Antibody variants against the minor tail protein

Target, the minor tail protein: MSFEEVENARMIRTEHGHTPEPEFDQTWPDLVKLRWSAALIRDQTGLSVTVHEANYSIGGVQQTGCYSVHLRYGATSSASGPHSYDSAWTYLNGIRAGAQAVQNQ

Starting antibody Fv, numbered sequentially along each chain: VH: EVQLVQSGAEVKKPGESLKISCKGSGYTSNYQVWGWVRQMPGKGLEWMGMIFTHNSETYYSEKFKVQVTISADKSISTAYLQWSSLKASDTAMYYCARDSFLLENVLAYWGQGTLVTVSS VL: DIVMTQTPLSLSVTPGQPASISCRSSQSLLEDKYVNWLHWYLQKPGQSPQLLIYEASKRVSGVPDRFSGSGSGTDFTLKISRVEAEDVGVYYCMQDLQVPYTFGQGTKVEIK

The two are predicted to dock like this:
């Protein structure tokens, strides 16, 4: 499943009178799931959060399923990683919770 | 599917003002990044600047910072590029471009372009 | 500003033959060891630019697999394994690591 396929599904639901809330699909590729979470955080909080593959090699063996989470301050950024899928998910939830706590002040 | 539709071609004289628009269709979001790109006749692409719709924060290439104003109205999914006083050197094609929901800040969707001709 | 330098600026290719386009940045585009903020666009004759490759090597959905991107840091390459008539146009690399975002000069690809 590509990013475009996920975006098109969300767009169709909005056009047909459905709430624009995204419907999370556990069967999506892990990167798509993480980027979907980042997109919701951007929409809800205005923080410029992105997720990227952070693959690397150890002894010639490619390590996959690793991610970095980036915060961009306007046109600049900082990063946290590498993360496993679960670690990235938890990190994103922490960003969301922190941003929402500040907004509620 | 996301589509960006720009306002029509313009023929102007030096000193005149101009505001061109770029209207998006498809999903709505509080957070979007809209960019403007200039292409002078026979030349390459030049990034002019961008706007973040959630807070109206704008960023400009220094070359364009005083020359144009970038704005948006997120209630109608429209971004704008505006000159207060056009010069003949502003003759160019102007593209708007926007990020996608999953590819934030990457200019994934492009409008058809607005040709602006400024001649004496 | 980050200067993006493309070579060659023009390329004339026999159909079915490979093409290779180089992009070099004046600063590393690699952020935090993992992410290269480098993208490739194609502008076909008379058309708007279209995104082909993002983050140096990732193809956008619907882009044929004859297109591949590689490189990291300051040196990047776009390859077309077998050029087709529909591939003609001007190819641009672009960085969005820092403002101002900047494009390379473009590489015009033509069919012989």
């Amino acid at each position: 499943m590509s990013f475009e396929e996920v975006e098109n599904a969300r767009m169709i639901r909005t056009e047909h009178g459905h709430t624009p809330e995204p419907e999370f699909d556990q069967t999506w590729p892990d990167l798509v799931k993480l980027r979907w979470s980042a997109a919701l955080i951007r929409d809800q909080t205005g923080l410029s959060v992105t997720v990227h593959e952070a693959n690397y090699s150890i002894g010639g063996v490619q390590q996959t399923g690793c991610y970095s989470v980036h915060l961009r301050y306007g046109a600049t950024s900082s990063a946290s990683g590498p993360h496993s899928y679960d670690s990235a998910w938890t990190y994103l939830n922490g960003i969301r919770a922190g941003a929402q706590a500040v907004q509620n002040q | 599917e996301v589509q960006l539709v720009q306002s029509g071609a313009e023929v102007k004289k030096p000193g005149e003002s101009l505001k061109i628009s770029c209207k998006g269709s498809g999903y709505t979001s509080n957070y979007q990044v809209w960019g403007w790109v200039r292409q002078m006749p026979g030349k390459g692409l030049e990034w002019m600047g961008m706007i973040f719709t959630h807070n109206s924060e704008t960023y400009y290439s220094e070359k364009f910072k005083v020359q144009v104003t970038i704005s948006a109205d997120k209630s109608i999914s429209t971004a704008y590029l505006q000159w207060s006083s056009l010069k003949a050197s502003d003759t160019a094609m102007y593209y708007c471009a926007r990020d996608s929901f999953l590819l934030e800040n990457v200019l994934a969707y492009w409008g058809q372009g607005t040709l602006v001709t400024v001649s004496s | 500003d980050i200067v993006m330098t493309q070579t060659p600026l023009s390329l004339s290719v026999t159909p079915g033959q490979p093409a290779s386009i180089s992009c070099r940045s004046s600063q590393s585009l690699l952020e935090d060891k993992y992410v290269n903020w480098l993208h490739w666009y194609l502008q076909k004759p008379g058309q708007s630019p279209q995104l082909l490759i993002y983050e140096a090597s990732k193809r956008v959905s619907g882009v044929p697999d004859r297109f591949s991107g590689s490189g990291s840091g300051t040196d990047f390459t776009l390859k077309i394994s077998r050029v087709e008539a529909e591939d003609v146009g001007v190819y641009y690399c672009m960085q969005d690591l820092q403002v101002p975002y900047t494009f390379g000069q473009g590489t015009k690809v033509e069919i012989k």

Every structure and binding outcome here comes from computation, not measurement.

1. Is the light K58R+Y101W variant worse at binding than its parent, the starting design? Result: Yes, it is predicted to be worse. In the parent, light K58 in CDR-L2 forms a salt bridge with target E53, and light Y101 grazes target R72. Arginine keeps the charge, but the variant cannot be placed reliably, so the cause is unclear.

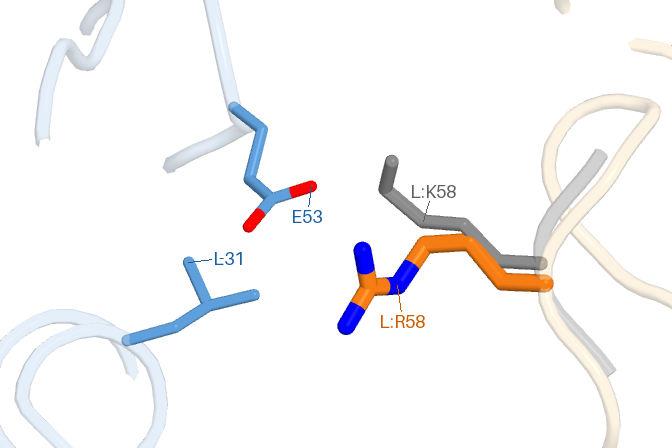
Light K58R near target L31 and E53, with the old side chain gray, the new one orange and target residues blue. In every panel, a dashed line is a polar contact in that particular model; only those that persist from model to model count as bonds in the text.

2. Would heavy G26M+H54F be expected to raise or lower binding? Result: Raise it, most likely, and this variant becomes the parent. In CDR-H2, heavy F54 trades histidine's hydrogen bond to the target G46 backbone for packing along target Q44, T45 and G46. Heavy M26 brushes target T14, where glycine skimmed M11. Broader nonpolar contact may help, though neither substitution is tested alone.

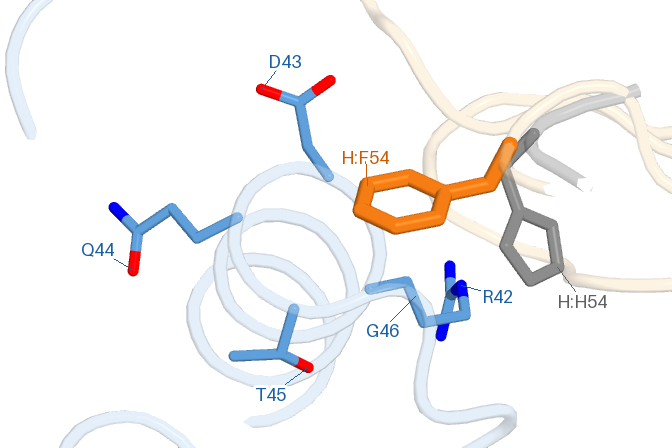
Heavy H54F beside target Q44, T45 and G46.

3. How does light Y54H+R59E change binding? Result: It boosts predicted binding, and both substitutions carry forward. Light residue 54 leaves target F3 for marginal contact with R35, while framework residue 59 has no lasting contact either way. Heavy L102 and L103 gain backbone hydrogen bonds to target R35, so the benefit may be indirect.

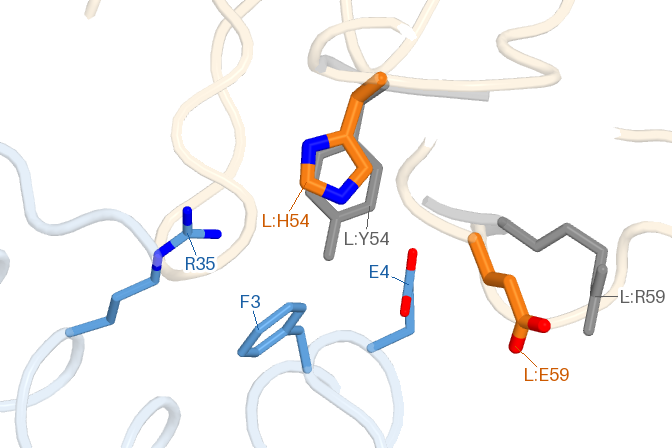
Light Y54H+R59E with target F3, E4 and R35.

4. Does heavy L102K+L103I bind worse than the parent? Result: Yes, far worse in the prediction. Both CDR-H3 leucines rest against target F3, and heavy L102 also meets target V6, R35 and W36. The variant has no dependable pose; a charged lysine plausibly suits this largely hydrophobic helical patch poorly.

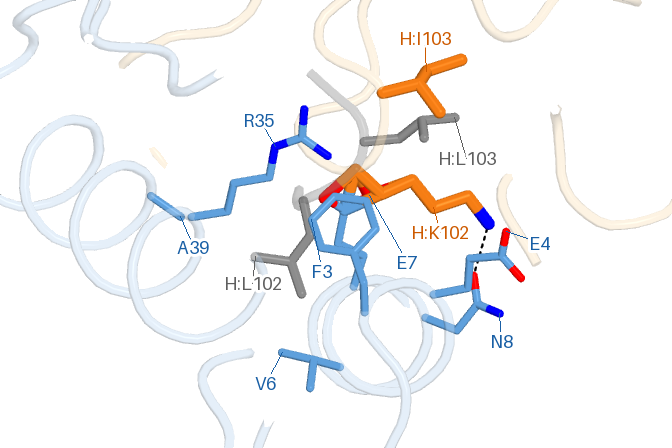
Heavy L102K+L103I near target F3, V6 and R35.

5. Should heavy F52T + light Y34F raise or lower binding? Result: Neither; predicted binding is about unchanged, and the parent stays. Light F34 keeps tyrosine's contacts with target A54, Y56 and P82, suggesting the hydroxyl is dispensable. Heavy residue 52 exchanges a faint touch on target S48 for packing against Y73.

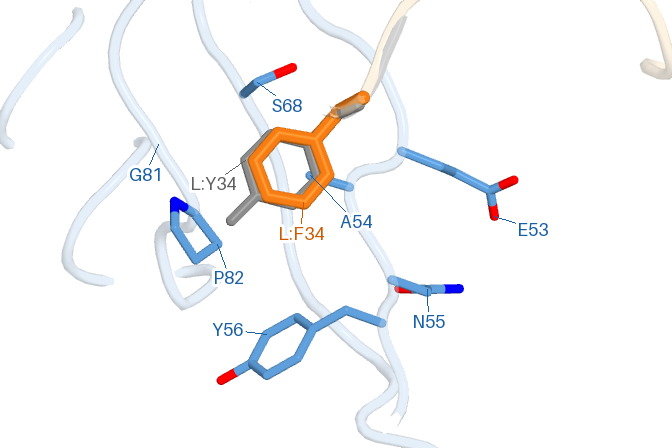
Light Y34F beside target A54, Y56 and P82.

6. What does heavy F54K + light W37Y do to binding? Result: It sharply erodes predicted binding. The parent's heavy F54 lies along target Q44 to G46, and light framework W37 sits against target H52 and R72. Removing one ring and shrinking the other may cost packing, but no trustworthy pose is available to show it.

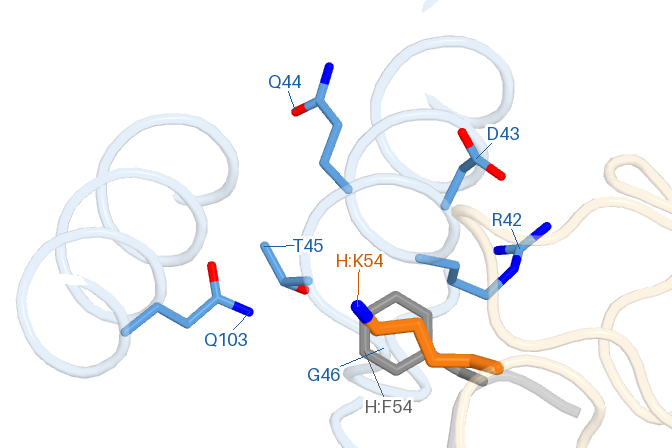
Heavy F54K laid onto the parent's pose, near target Q44, T45 and G46.

7. Is heavy M26G + light H54Y worse at binding than the parent? Result: Yes, it is computed to be far worse. Heavy M26 in CDR-H1 leans on target M11 in this parent, whereas glycine hardly reaches it. Light Y54 regains target F3 and hydrogen-bonds to R35, while heavy L102 and L103 lose their backbone bonds to that arginine. Either substitution could be responsible.

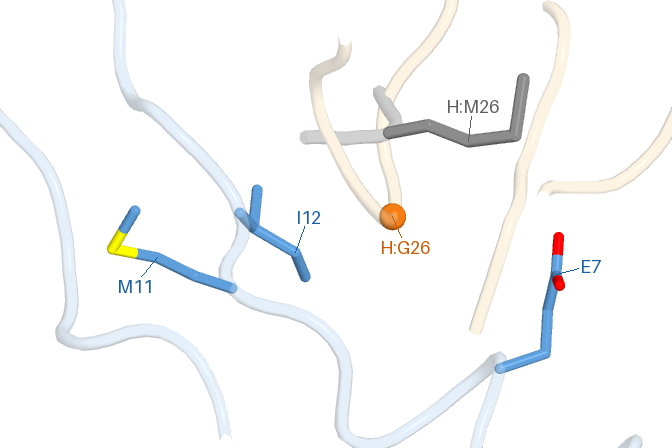
Heavy M26G near target E7, M11 and I12.

8. Would light E55T+L97E be expected to strengthen or weaken binding? Result: Weaken it greatly, by prediction. Light E55 makes a salt bridge with target R35 and a hydrogen bond to H52; short, neutral threonine makes neither. Light residue 97 also loses its backbone bond to target R72. These polar losses probably contribute, in unknown shares.

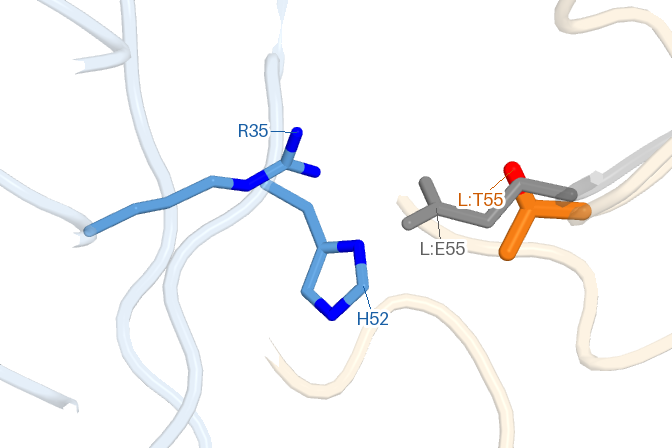
Light E55T with target R35 and H52.

9. How does heavy M26Y+Y31S affect binding? Result: It erodes modelled binding. Heavy Y26 preserves the contact with target M11. Heavy Y31 in CDR-H1 covers target R42, G46 and S48 and hydrogen-bonds to S48, whereas serine holds no stable contact. The missing ring seems the likelier cause.

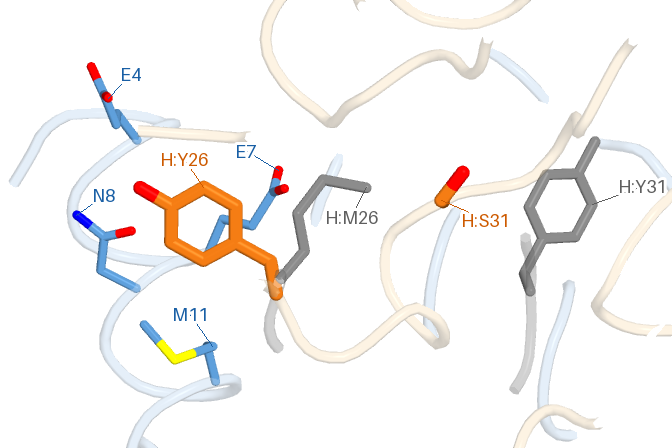
Heavy M26Y+Y31S, with the parent laid onto the new pose and target E4, E7, N8 and M11 drawn.

10. Does heavy Y31N+L103I bind worse than the parent? Result: Yes, predicted binding is far worse. Asparagine removes the ring lying against target R42 and G46, and isoleucine reshapes the side chain touching target F3. The new contacts are too uncertain to separate these effects.

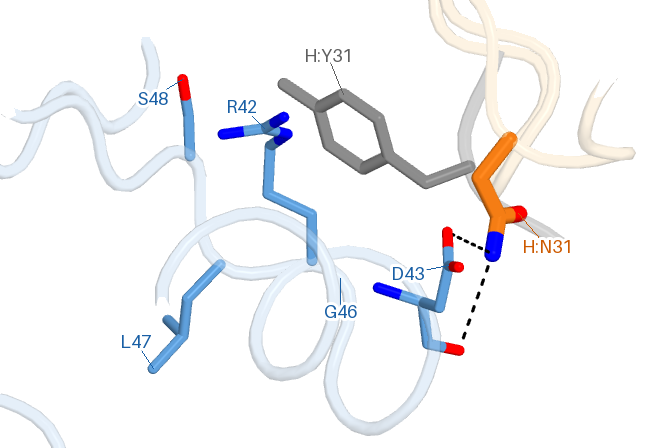
Heavy Y31N near target R42, G46 and S48.

11. Should heavy F52I + light Y34N raise or lower binding? Result: Neither; it is expected to stay about level, so the parent is retained. Light N34 keeps target A54 and loses Y56 and P82, but hydrogen-bonds to target S68 and the E53 backbone, which may compensate. Heavy I52, like threonine earlier, settles against target Y73.

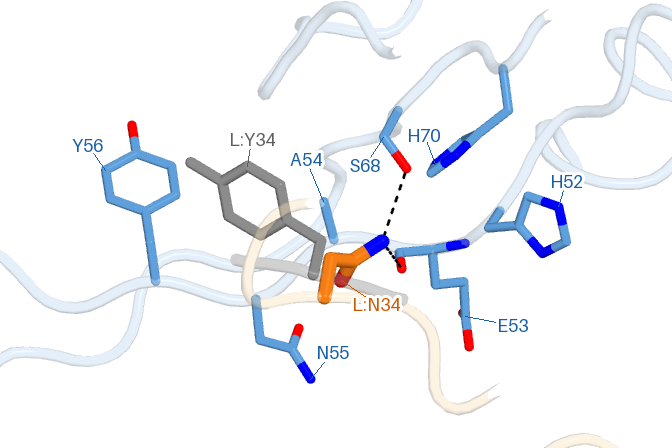
Light Y34N beside target E53, A54 and S68.

12. What does heavy Y27F+F101Y do to binding? Result: It leaves predicted binding about as is, and neither substitution is kept. Heavy F27 retains target R10 and M11 but loses T14. Heavy Y101 loses target W36 yet keeps its other packing and its backbone bonds to target E7 and R42. Both sites appear to tolerate a similar ring.

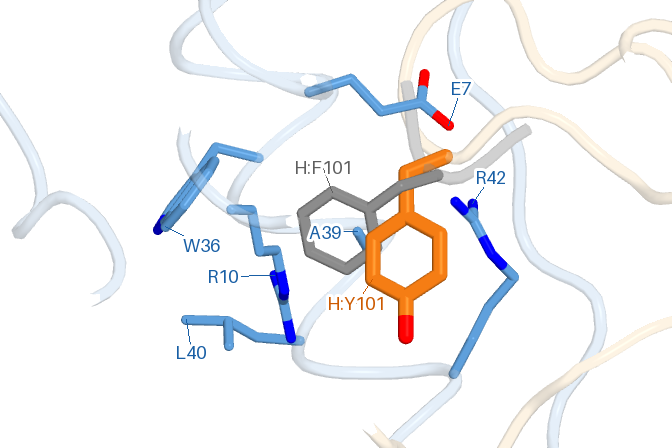
Heavy F101Y among target E7, R10, W36 and A39.

13. Is heavy Y31K+L102Y worse at binding than the parent? Result: Yes, far worse as modelled, and no convincing pose emerges. Lysine replaces a ring with a positive charge near target R42, while tyrosine may crowd the space leucine fills among target F3, V6, R35 and W36. Either could account for the drop.

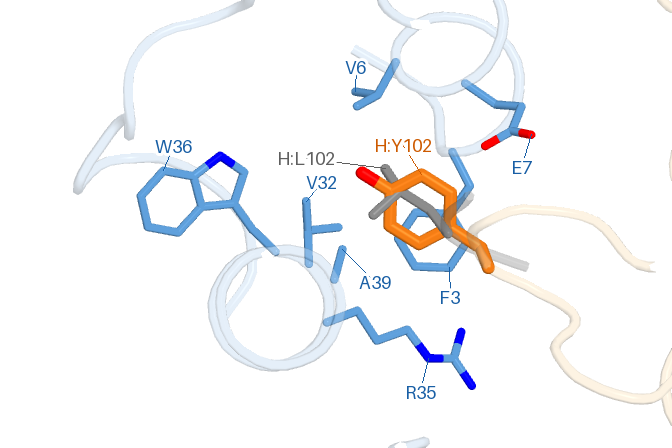
Heavy L102Y among target F3, V6, R35 and W36.

14. Would heavy N30R + light Y101V be expected to raise or lower binding? Result: Neither; the prediction is comparable, and the parent stays. Heavy residue 30 bonds to target D43 through its backbone, which arginine can also do. Light V101 gives up only a glancing contact with target R72. The pose shifts, gaining contacts with target Y73 while heavy F101 loses target R10 and W36.

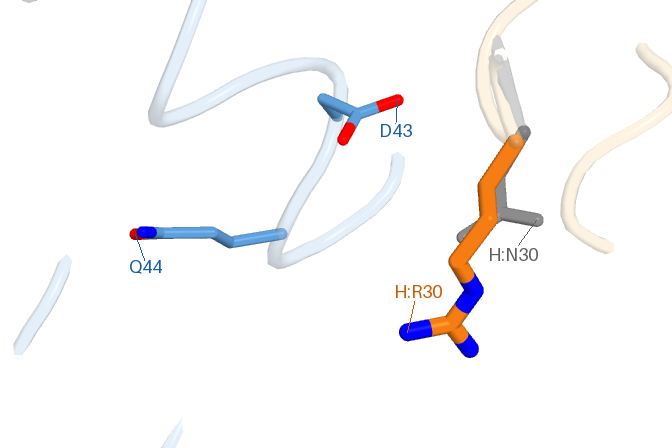
Heavy N30R beside target D43 and Q44.

15. How does heavy F101E+L102I change binding? Result: It severely erodes computed binding. The parent's heavy F101 nestles among target E7, R10, W36 and A39, with heavy L102 against the same helices. Glutamate may sacrifice that packing and repel target E7, and isoleucine may fit differently, but the variant's placement is unresolved.

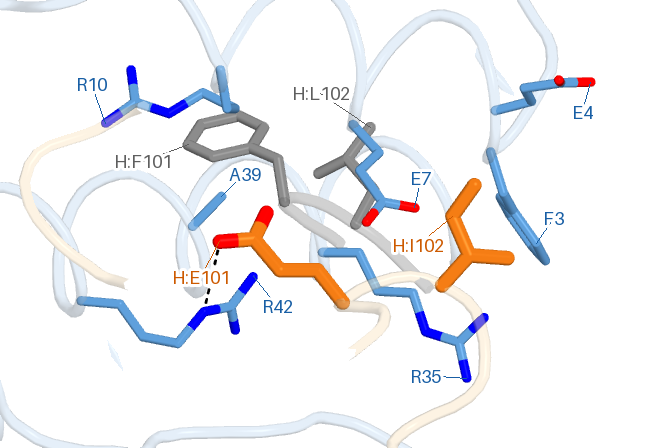
Heavy F101E+L102I near target F3, E7, R10 and A39.

16. Does light H54Y+D96T bind worse than the parent? Result: No, it is predicted to bind better and becomes the parent. Light Y54 hydrogen-bonds to target R35, which histidine only skimmed, and light T96 in CDR-L3 keeps the backbone bond to target R72. Heavy L103 gains packing against target R35, while heavy Y31 loses target S48. Tyrosine's reach may help, but the same substitution appears in the much poorer variant of round 7, so it cannot take sole credit.

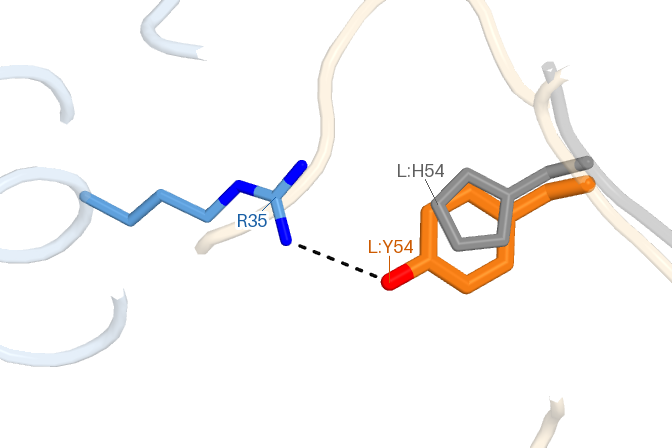
Light H54Y beside target R35.

17. Should heavy T28S+Y31Q strengthen or weaken binding? Result: It is expected to weaken it greatly. Heavy S28 loses threonine's backbone bond to target R10, and heavy Q31 merely brushes target D43 instead of covering R42 and G46. This again suggests that the ring matters, though it is never replaced alone.

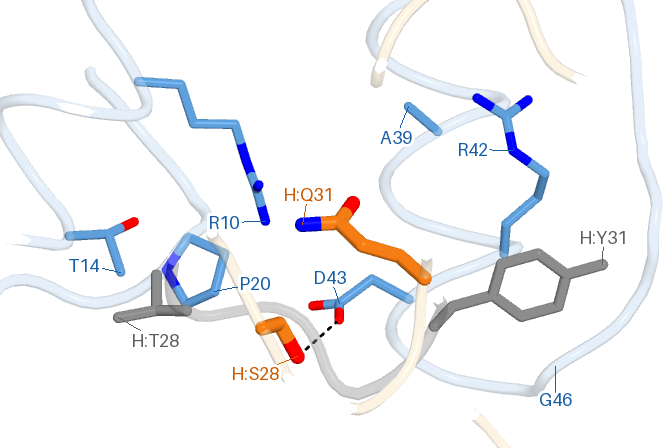
Heavy T28S+Y31Q near target R10, R42, D43 and G46.

The best design overall comes from round 16 and is predicted to bind far better than the start. It carries heavy G26M+H54F and light R59E+D96T, with light Y54 restored: VH: EVQLVQSGAEVKKPGESLKISCKGSMYTSNYQVWGWVRQMPGKGLEWMGMIFTFNSETYYSEKFKVQVTISADKSISTAYLQWSSLKASDTAMYYCARDSFLLENVLAYWGQGTLVTVSS VL: DIVMTQTPLSLSVTPGQPASISCRSSQSLLEDKYVNWLHWYLQKPGQSPQLLIYEASKEVSGVPDRFSGSGSGTDFTLKISRVEAEDVGVYYCMQTLQVPYTFGQGTKVEIK

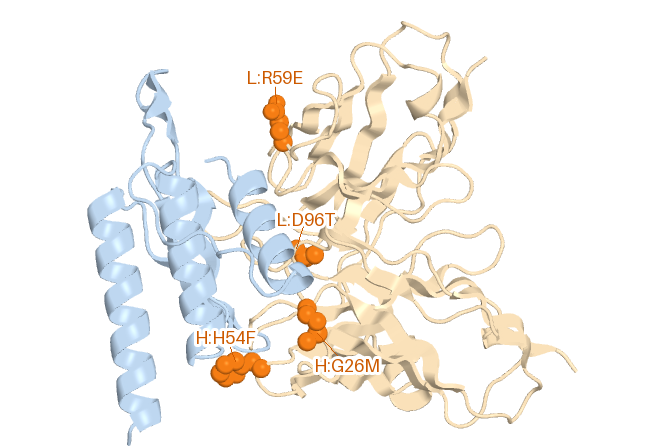
The final complex, with the target pale blue, the antibody pale orange and side chains that differ from the start as orange spheres.

The predictions favor a hydrophobic CDR-H3 against the target's helices: phenylalanine or tyrosine at heavy 101, with leucines at heavy 102 and 103 beside target F3. They also favor the rings of heavy Y31 and F54 along target R42 to G46, and probably methionine over glycine at heavy 26. On the light chain, they favor W37 against target H52 and R72, E55 paired with target R35, and K58 paired with target E53. Heavy 30 and 52 and light 34 appear more permissive.

The predictions disfavor charged side chains at heavy 31, 54, 101 and 102, smaller polar replacements for heavy Y31, reshaping the two leucines, and removing the charge of light E55. Because every round pairs two substitutions, each of these preferences remains an inference.